Researcher: The target is a MoaD/ThiS family protein from Actinomadura.

Target sequence: MTPPNSEVLELATAIREALDVPVADSSGHGARLAEEMLRLERAALVRGALRGLTDGVATVSTATATIREALAEMPVTYPVHQRAEVSP

Starting minibinder: MSIKEIIKIIIRNEVGKEFERFEEMFELFDAYIKSGKATPEEKKKYRKMKRKLRSLKNDFAELIA

Modeller: All structures and outcomes here are model predictions, untested by experiment.

Researcher: Is V15A/Y46Q tolerated without loss of affinity?

Modeller: No, predicted affinity drops. Binder Val15 grazes target Ile15 and Leu19, and binder Tyr46 rests against target Leu33. Both replacements offer less hydrophobic surface, which may matter, but the variant has no reliable placement.

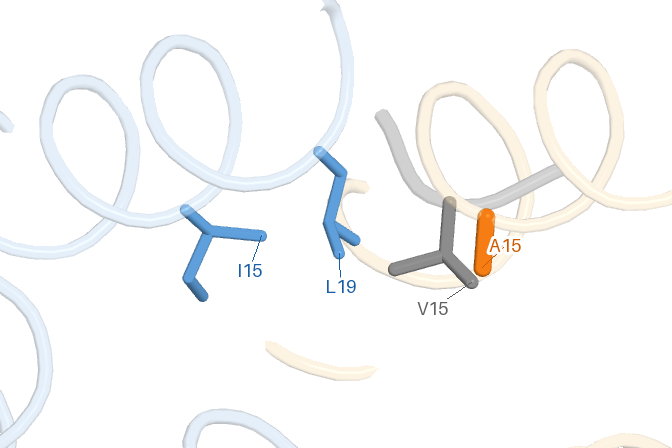
V15A near target Ile15 and Leu19, with the old side chain gray, the new one orange and target residues blue. Dashes in these pictures mark polar contacts in a single prediction; some don't hold up in repeat predictions, and the text doesn't count them.

Researcher: Does V15K/L63P cost us binding?

Modeller: Yes, a great deal is predicted to go, and the docking becomes uncertain. Binder Leu63 lies against target Leu50 and Arg51. Proline may distort its helix, while lysine brings charge toward the target's hydrophobic Ile15 and Leu19.

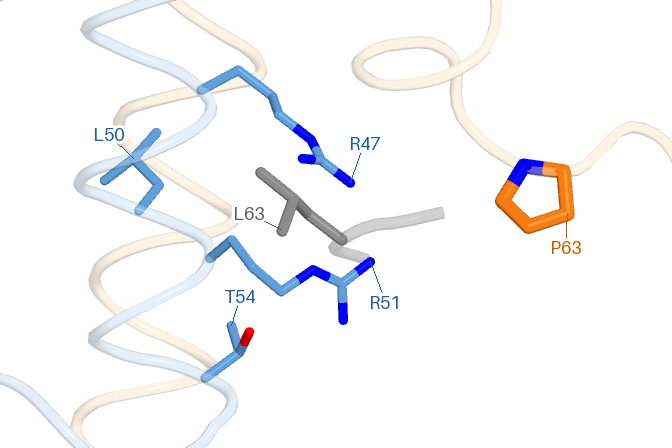
L63P near target Arg47, Leu50, Arg51 and Thr54, with the variant laid onto the earlier pose.

Researcher: Is M1L/Y32H an upgrade?

Modeller: No, more of a predicted sidegrade, so we keep the starting design. The binder's first residue hydrogen-bonds to target Thr2 through the backbone, which leucine preserves. Histidine replaces tyrosine's ring against target His29.

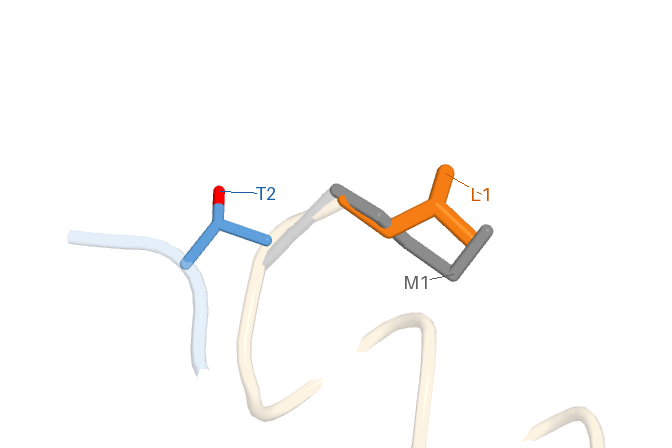
M1L beside target Thr2.

Researcher: Would M49F/L56Y/F60M make a stronger or weaker candidate?

Modeller: Weaker, the model suggests. Binder Phe49 keeps methionine's partners, including target Met37 and Leu40, but the other mutations give up target Ala44 and Val46, respectively. Poorer hydrophobic fit is plausible.

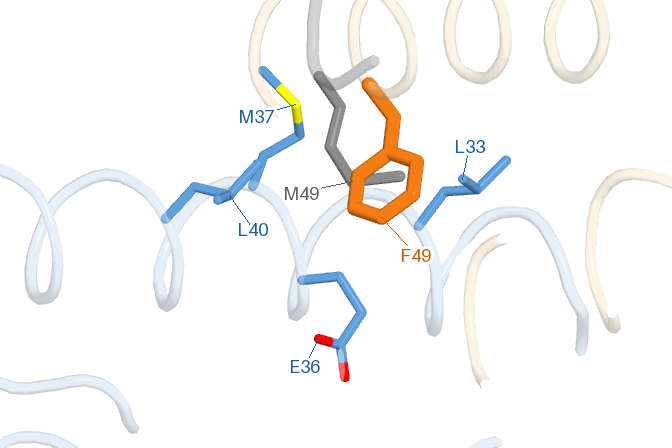
M49F among target Leu33, Glu36, Met37 and Leu40.

Researcher: Is R21K/K45D/L63V tolerated?

Modeller: No, predicted affinity falls sharply, with no dependable pose. The mutations alter a salt bridge to target Glu36, a contact with target Leu33 and the cover over target Leu50. Valine is short and poor at forming helices, but the blame can't be assigned.

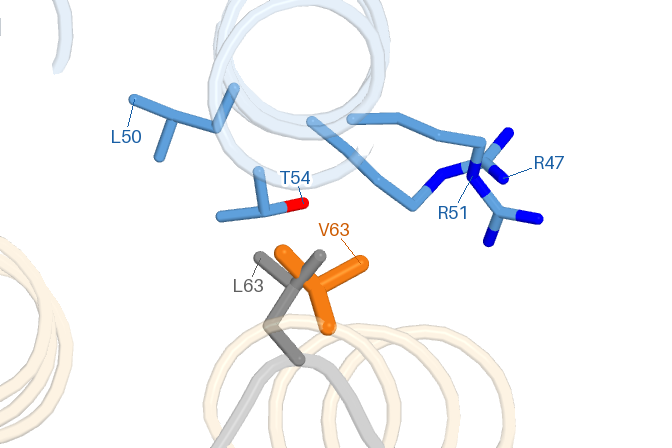
L63V near target Arg47, Leu50, Arg51 and Thr54.

Researcher: Does R21D/K45R cost anything?

Modeller: No, modelled binding holds, without a gain to carry forward. Binder Asp21 loses arginine's salt bridge to target Glu36, but also its repulsion with target Arg39, so these may cancel. Binder Arg45 gives up target Leu33 and only skims the surface.

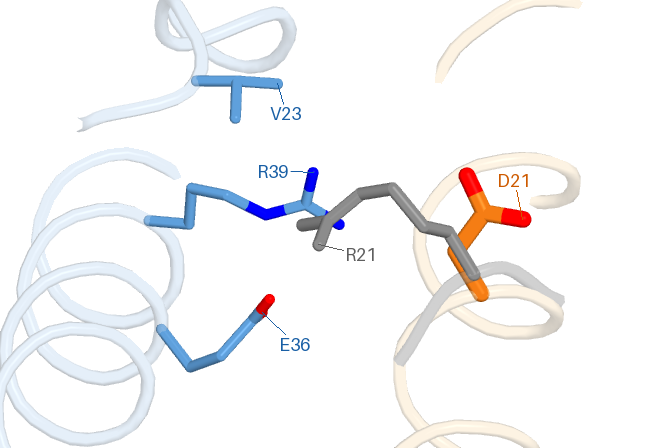
R21D near target Val23, Glu36 and Arg39.

Researcher: Is I3V/L63E an upgrade?

Modeller: No, a predicted downgrade, with uncertain placement. Binder Ile3 touches target Pro3 and Leu53, and valine has less reach. Glutamate might pair with the target's arginines, but probably covers its Leu50 poorly.

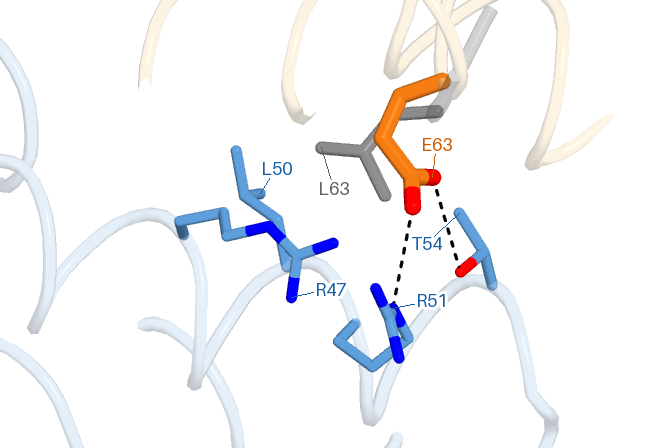
L63E near target Arg47, Leu50, Arg51 and Thr54.

Researcher: Would E14Q/L63R be stronger or weaker?

Modeller: Much weaker in the prediction, which finds no convincing arrangement. Glutamine cannot keep binder Glu14's salt bridge to target Arg16, and binder Arg63 would bring positive charge near target Arg47 and Arg51, where repulsion is plausible.

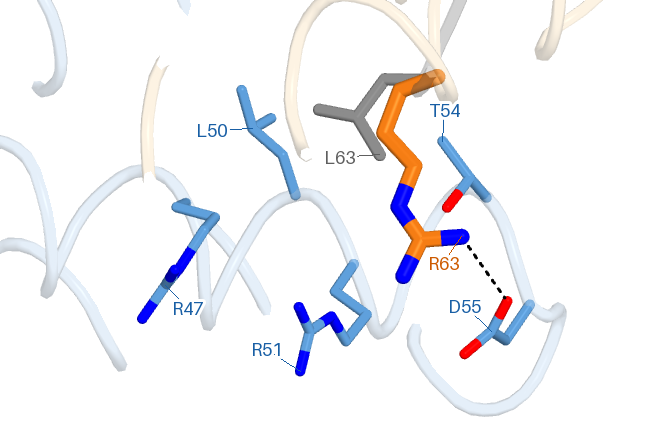
L63R near target Arg47, Leu50, Arg51, Thr54 and Asp55.

Researcher: Is I7R/I11L/V15F tolerated?

Modeller: No, predicted affinity plunges and the pose is unresolved. Binder Ile7 meets target Leu50, Leu53 and Thr54, with binder Ile11 also against that Leu50. Burying arginine there could be costly, though the other mutations may crowd the interface too.

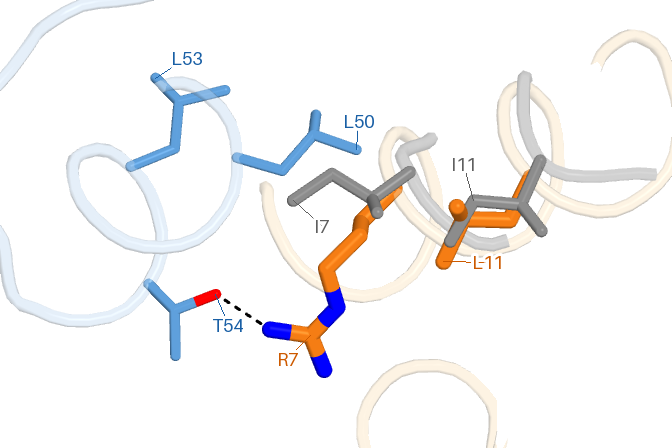
I7R and I11L near target Leu50, Leu53 and Thr54.

Researcher: Does E18A/F26L cost us binding?

Modeller: No, it gains predicted binding and becomes the best design so far. Binder Ala18 keeps glutamate's contact with target Leu19, shedding both a salt bridge to target Arg39 and a repulsion with target Asp20. Neutrality may suit that mixed environment. Binder position 26 has no lasting target contact either way, so any contribution is probably indirect.

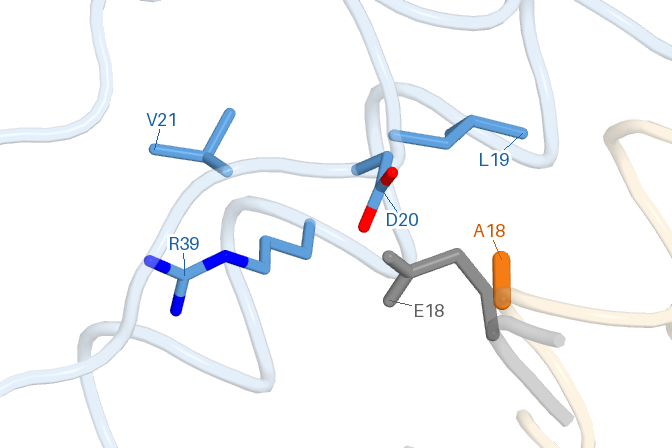
E18A near target Leu19, Asp20, Val21 and Arg39.

Researcher: Is E14I/L63M an upgrade on that?

Modeller: Yes, a predicted upgrade, and both mutations join the best design so far. Binder Ile14 gives up the salt bridge but still touches target Arg16, adding its Ala12 and Ile15. Binder Met63 keeps target Leu50 and Arg51 and reaches Arg47 and Thr54 too. Broader nonpolar contact probably helps, though the two contributions can't be separated.

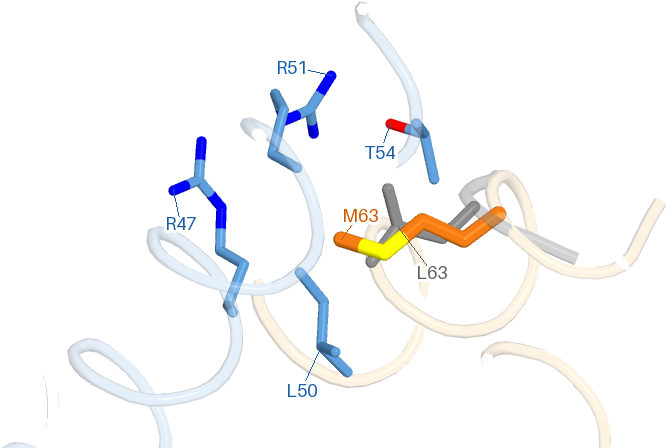
L63M among target Arg47, Leu50, Arg51 and Thr54.

Researcher: Would K4I/I10M/I11T be stronger or weaker?

Modeller: Far weaker, by prediction. Binder Ile4 gains target Leu53, but binder Met10 trades target Leu11 and Ile15 for Pro4, Val8 and Ala12. The small, polar binder Thr11 leaves target Leu50. The first helix seems displaced from its hydrophobic seat.

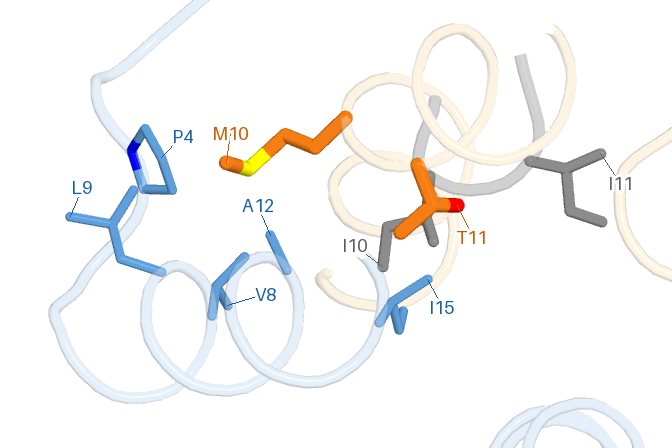
I10M and I11T near target Pro4, Val8, Leu9, Ala12 and Ile15, with the old binder laid onto the new pose.

Researcher: Is L56F/F60I tolerated?

Modeller: No, modelled affinity declines. Binder Phe60 spans target Val46, Arg47 and Leu50, while isoleucine holds none of them, probably for lack of reach. The bulkier binder Phe56 also loses target Ala44.

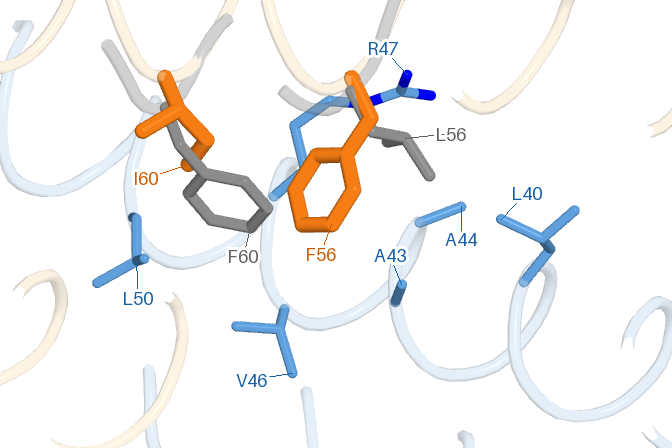
L56F and F60I near target Leu40, Ala43, Ala44, Val46, Arg47 and Leu50.

Researcher: Does I10D/D59S cost anything?

Modeller: Yes, a large loss of binding is expected. Binder Asp10 abandons target Leu11 and Ile15, likely because charge suits them poorly. Binder Ser59 still touches target Arg47 but forfeits aspartate's salt bridges to it and target Arg51.

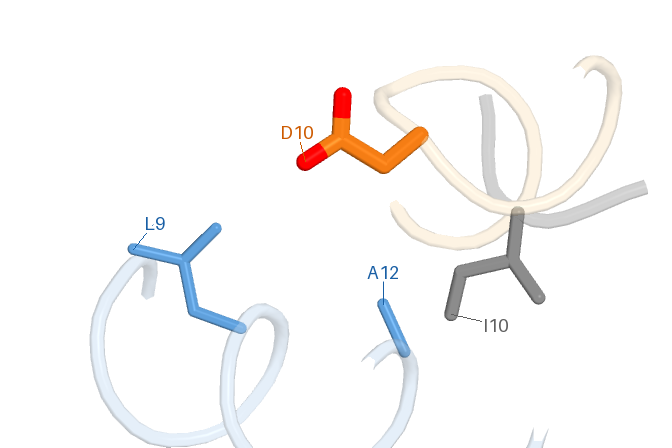
I10D near target Leu9 and Ala12, with the old binder laid onto the new pose.

Researcher: Is I6L/M25R an upgrade?

Modeller: No, a sidegrade in the model, so it isn't kept. Binder Leu6 retains target Val8 but loses its Pro3. Binder Arg25 turns methionine's contact with target Glu36 into a salt bridge, perhaps offset by approaching target Arg39.

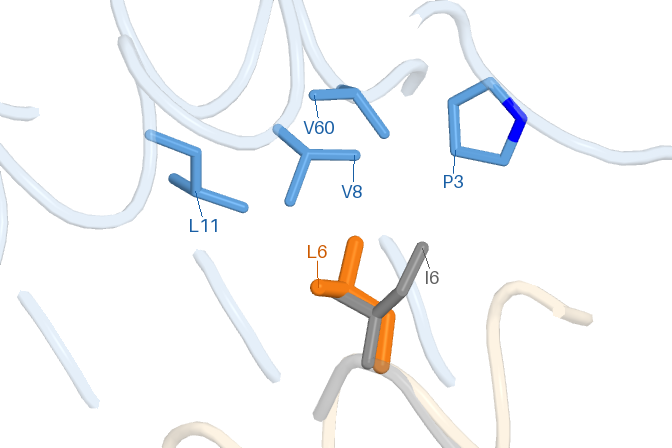
I6L near target Pro3, Val8, Leu11 and Val60.

Researcher: Would F22D/K45L be stronger or weaker?

Modeller: Neither; it is predicted to be equivalent and isn't adopted. Binder Asp22 trades the ring's contacts with target Leu40 and Ala43 for a salt bridge to target Arg39, while nearing the like-charged target Glu36. Binder Leu45 may compensate by settling against target Leu33, Met37 and Tyr78.

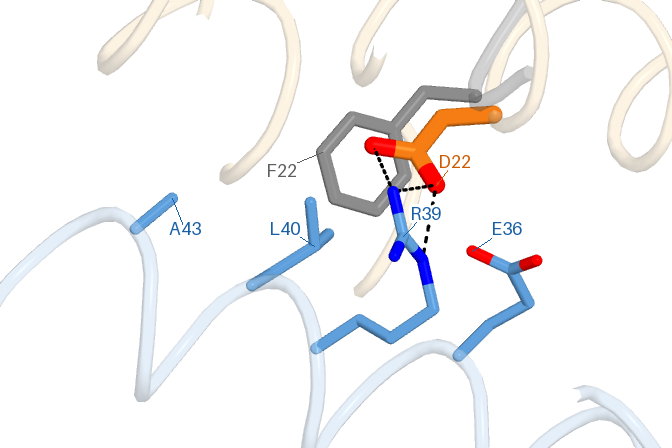
F22D near target Glu36, Arg39, Leu40 and Ala43.

Researcher: Is I11M/F60V tolerated?

Modeller: No, predicted affinity drops steeply. Binder Met11 still reaches target Leu50, but binder Val60 only brushes target Arg47. Valine seems too small to fill the ring's place.

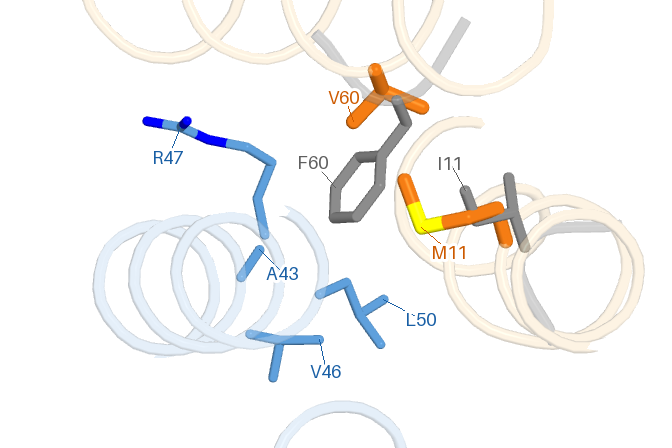
F60V and I11M near target Ala43, Val46, Arg47 and Leu50.

Researcher: Does I11M/F60L cost us binding?

Modeller: Yes, predicted binding falls against the best design so far, though less severely. Binder Leu60 keeps only target Arg47, and binder Met11 loses target Leu50. These last two variants differ only at binder position 60, so leucine outperforms valine there, perhaps through greater reach.

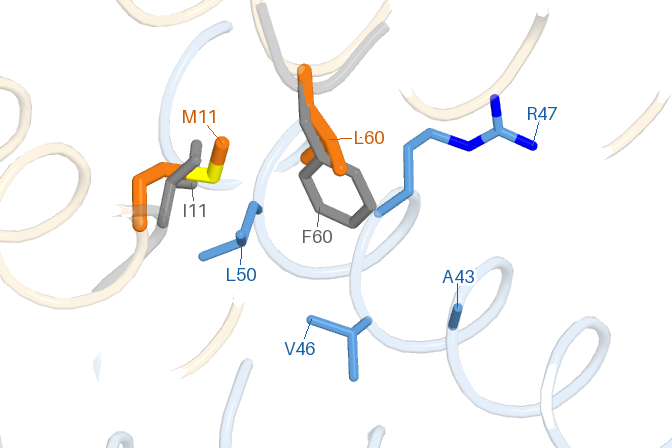
F60L and I11M near target Ala43, Val46, Arg47 and Leu50.

Researcher: Is I7V/F22N/M49A an upgrade?

Modeller: Yes, a predicted upgrade, and all three are kept. Binder Val7 retains target Leu53 and Thr54 and adds Leu50. Replacing the ring, binder Asn22 hydrogen-bonds to target Glu36 and Arg39; an amide can both donate and accept, which may suit these opposite charges. Binder Ala49 loses target Leu33 and only grazes its Met37 and Leu40. No mutation can be credited alone.

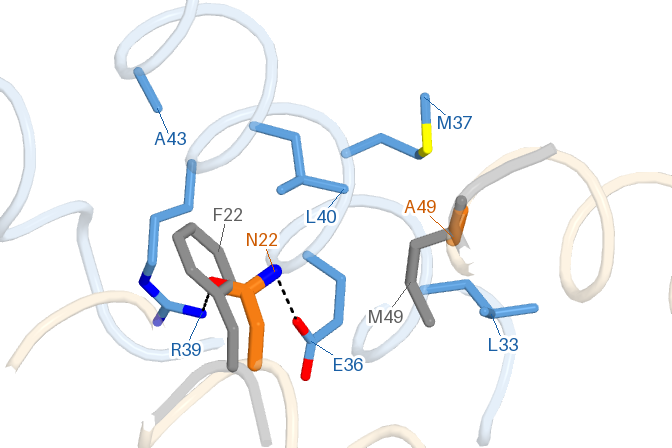
F22N and M49A near target Leu33, Glu36, Met37, Arg39, Leu40 and Ala43.

Researcher: Which design is best overall?

Modeller: That last variant, predicted to be far better than the start, with a confidently modelled interface. It carries I7V/E14I/E18A/F22N/F26L/M49A/L63M.

Final sequence: MSIKEIVKIIIRNIVGKAFERNEEMLELFDAYIKSGKATPEEKKKYRKAKRKLRSLKNDFAEMIA

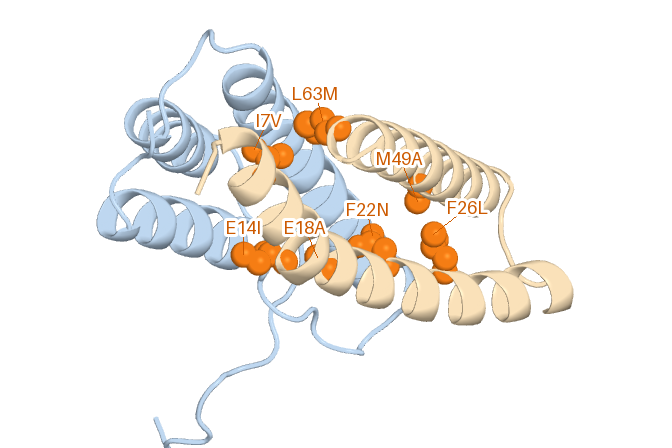
The final complex, with the target pale blue, the binder pale orange and side chains that differ from the start as orange spheres.

Researcher: What does this target want from a binder?

Modeller: The predictions favor aliphatic side chains at binder positions 3, 7, 10, 11 and 14, covering target Leu11, Ile15, Leu50 and Leu53. On the second helix, they favor binder Leu56 over target Ala43 and Ala44, binder Phe60 against target Val46 and Arg47, and flexible binder Met63 along target Leu50 and Arg51. Binder Asp59 supplies a salt bridge to target Arg47.

Near the target's mixed charges at Asp20, Glu36 and Arg39, neutral residues do well: small alanine at binder position 18 and hydrogen-bonding asparagine at 22.

Since the mutations came in groups, individual preferences remain inferences. The predictions argue against charge at binder positions 7, 10 and 63, proline or valine at 63, threonine at 11, and smaller substitutes for the binder's Phe60.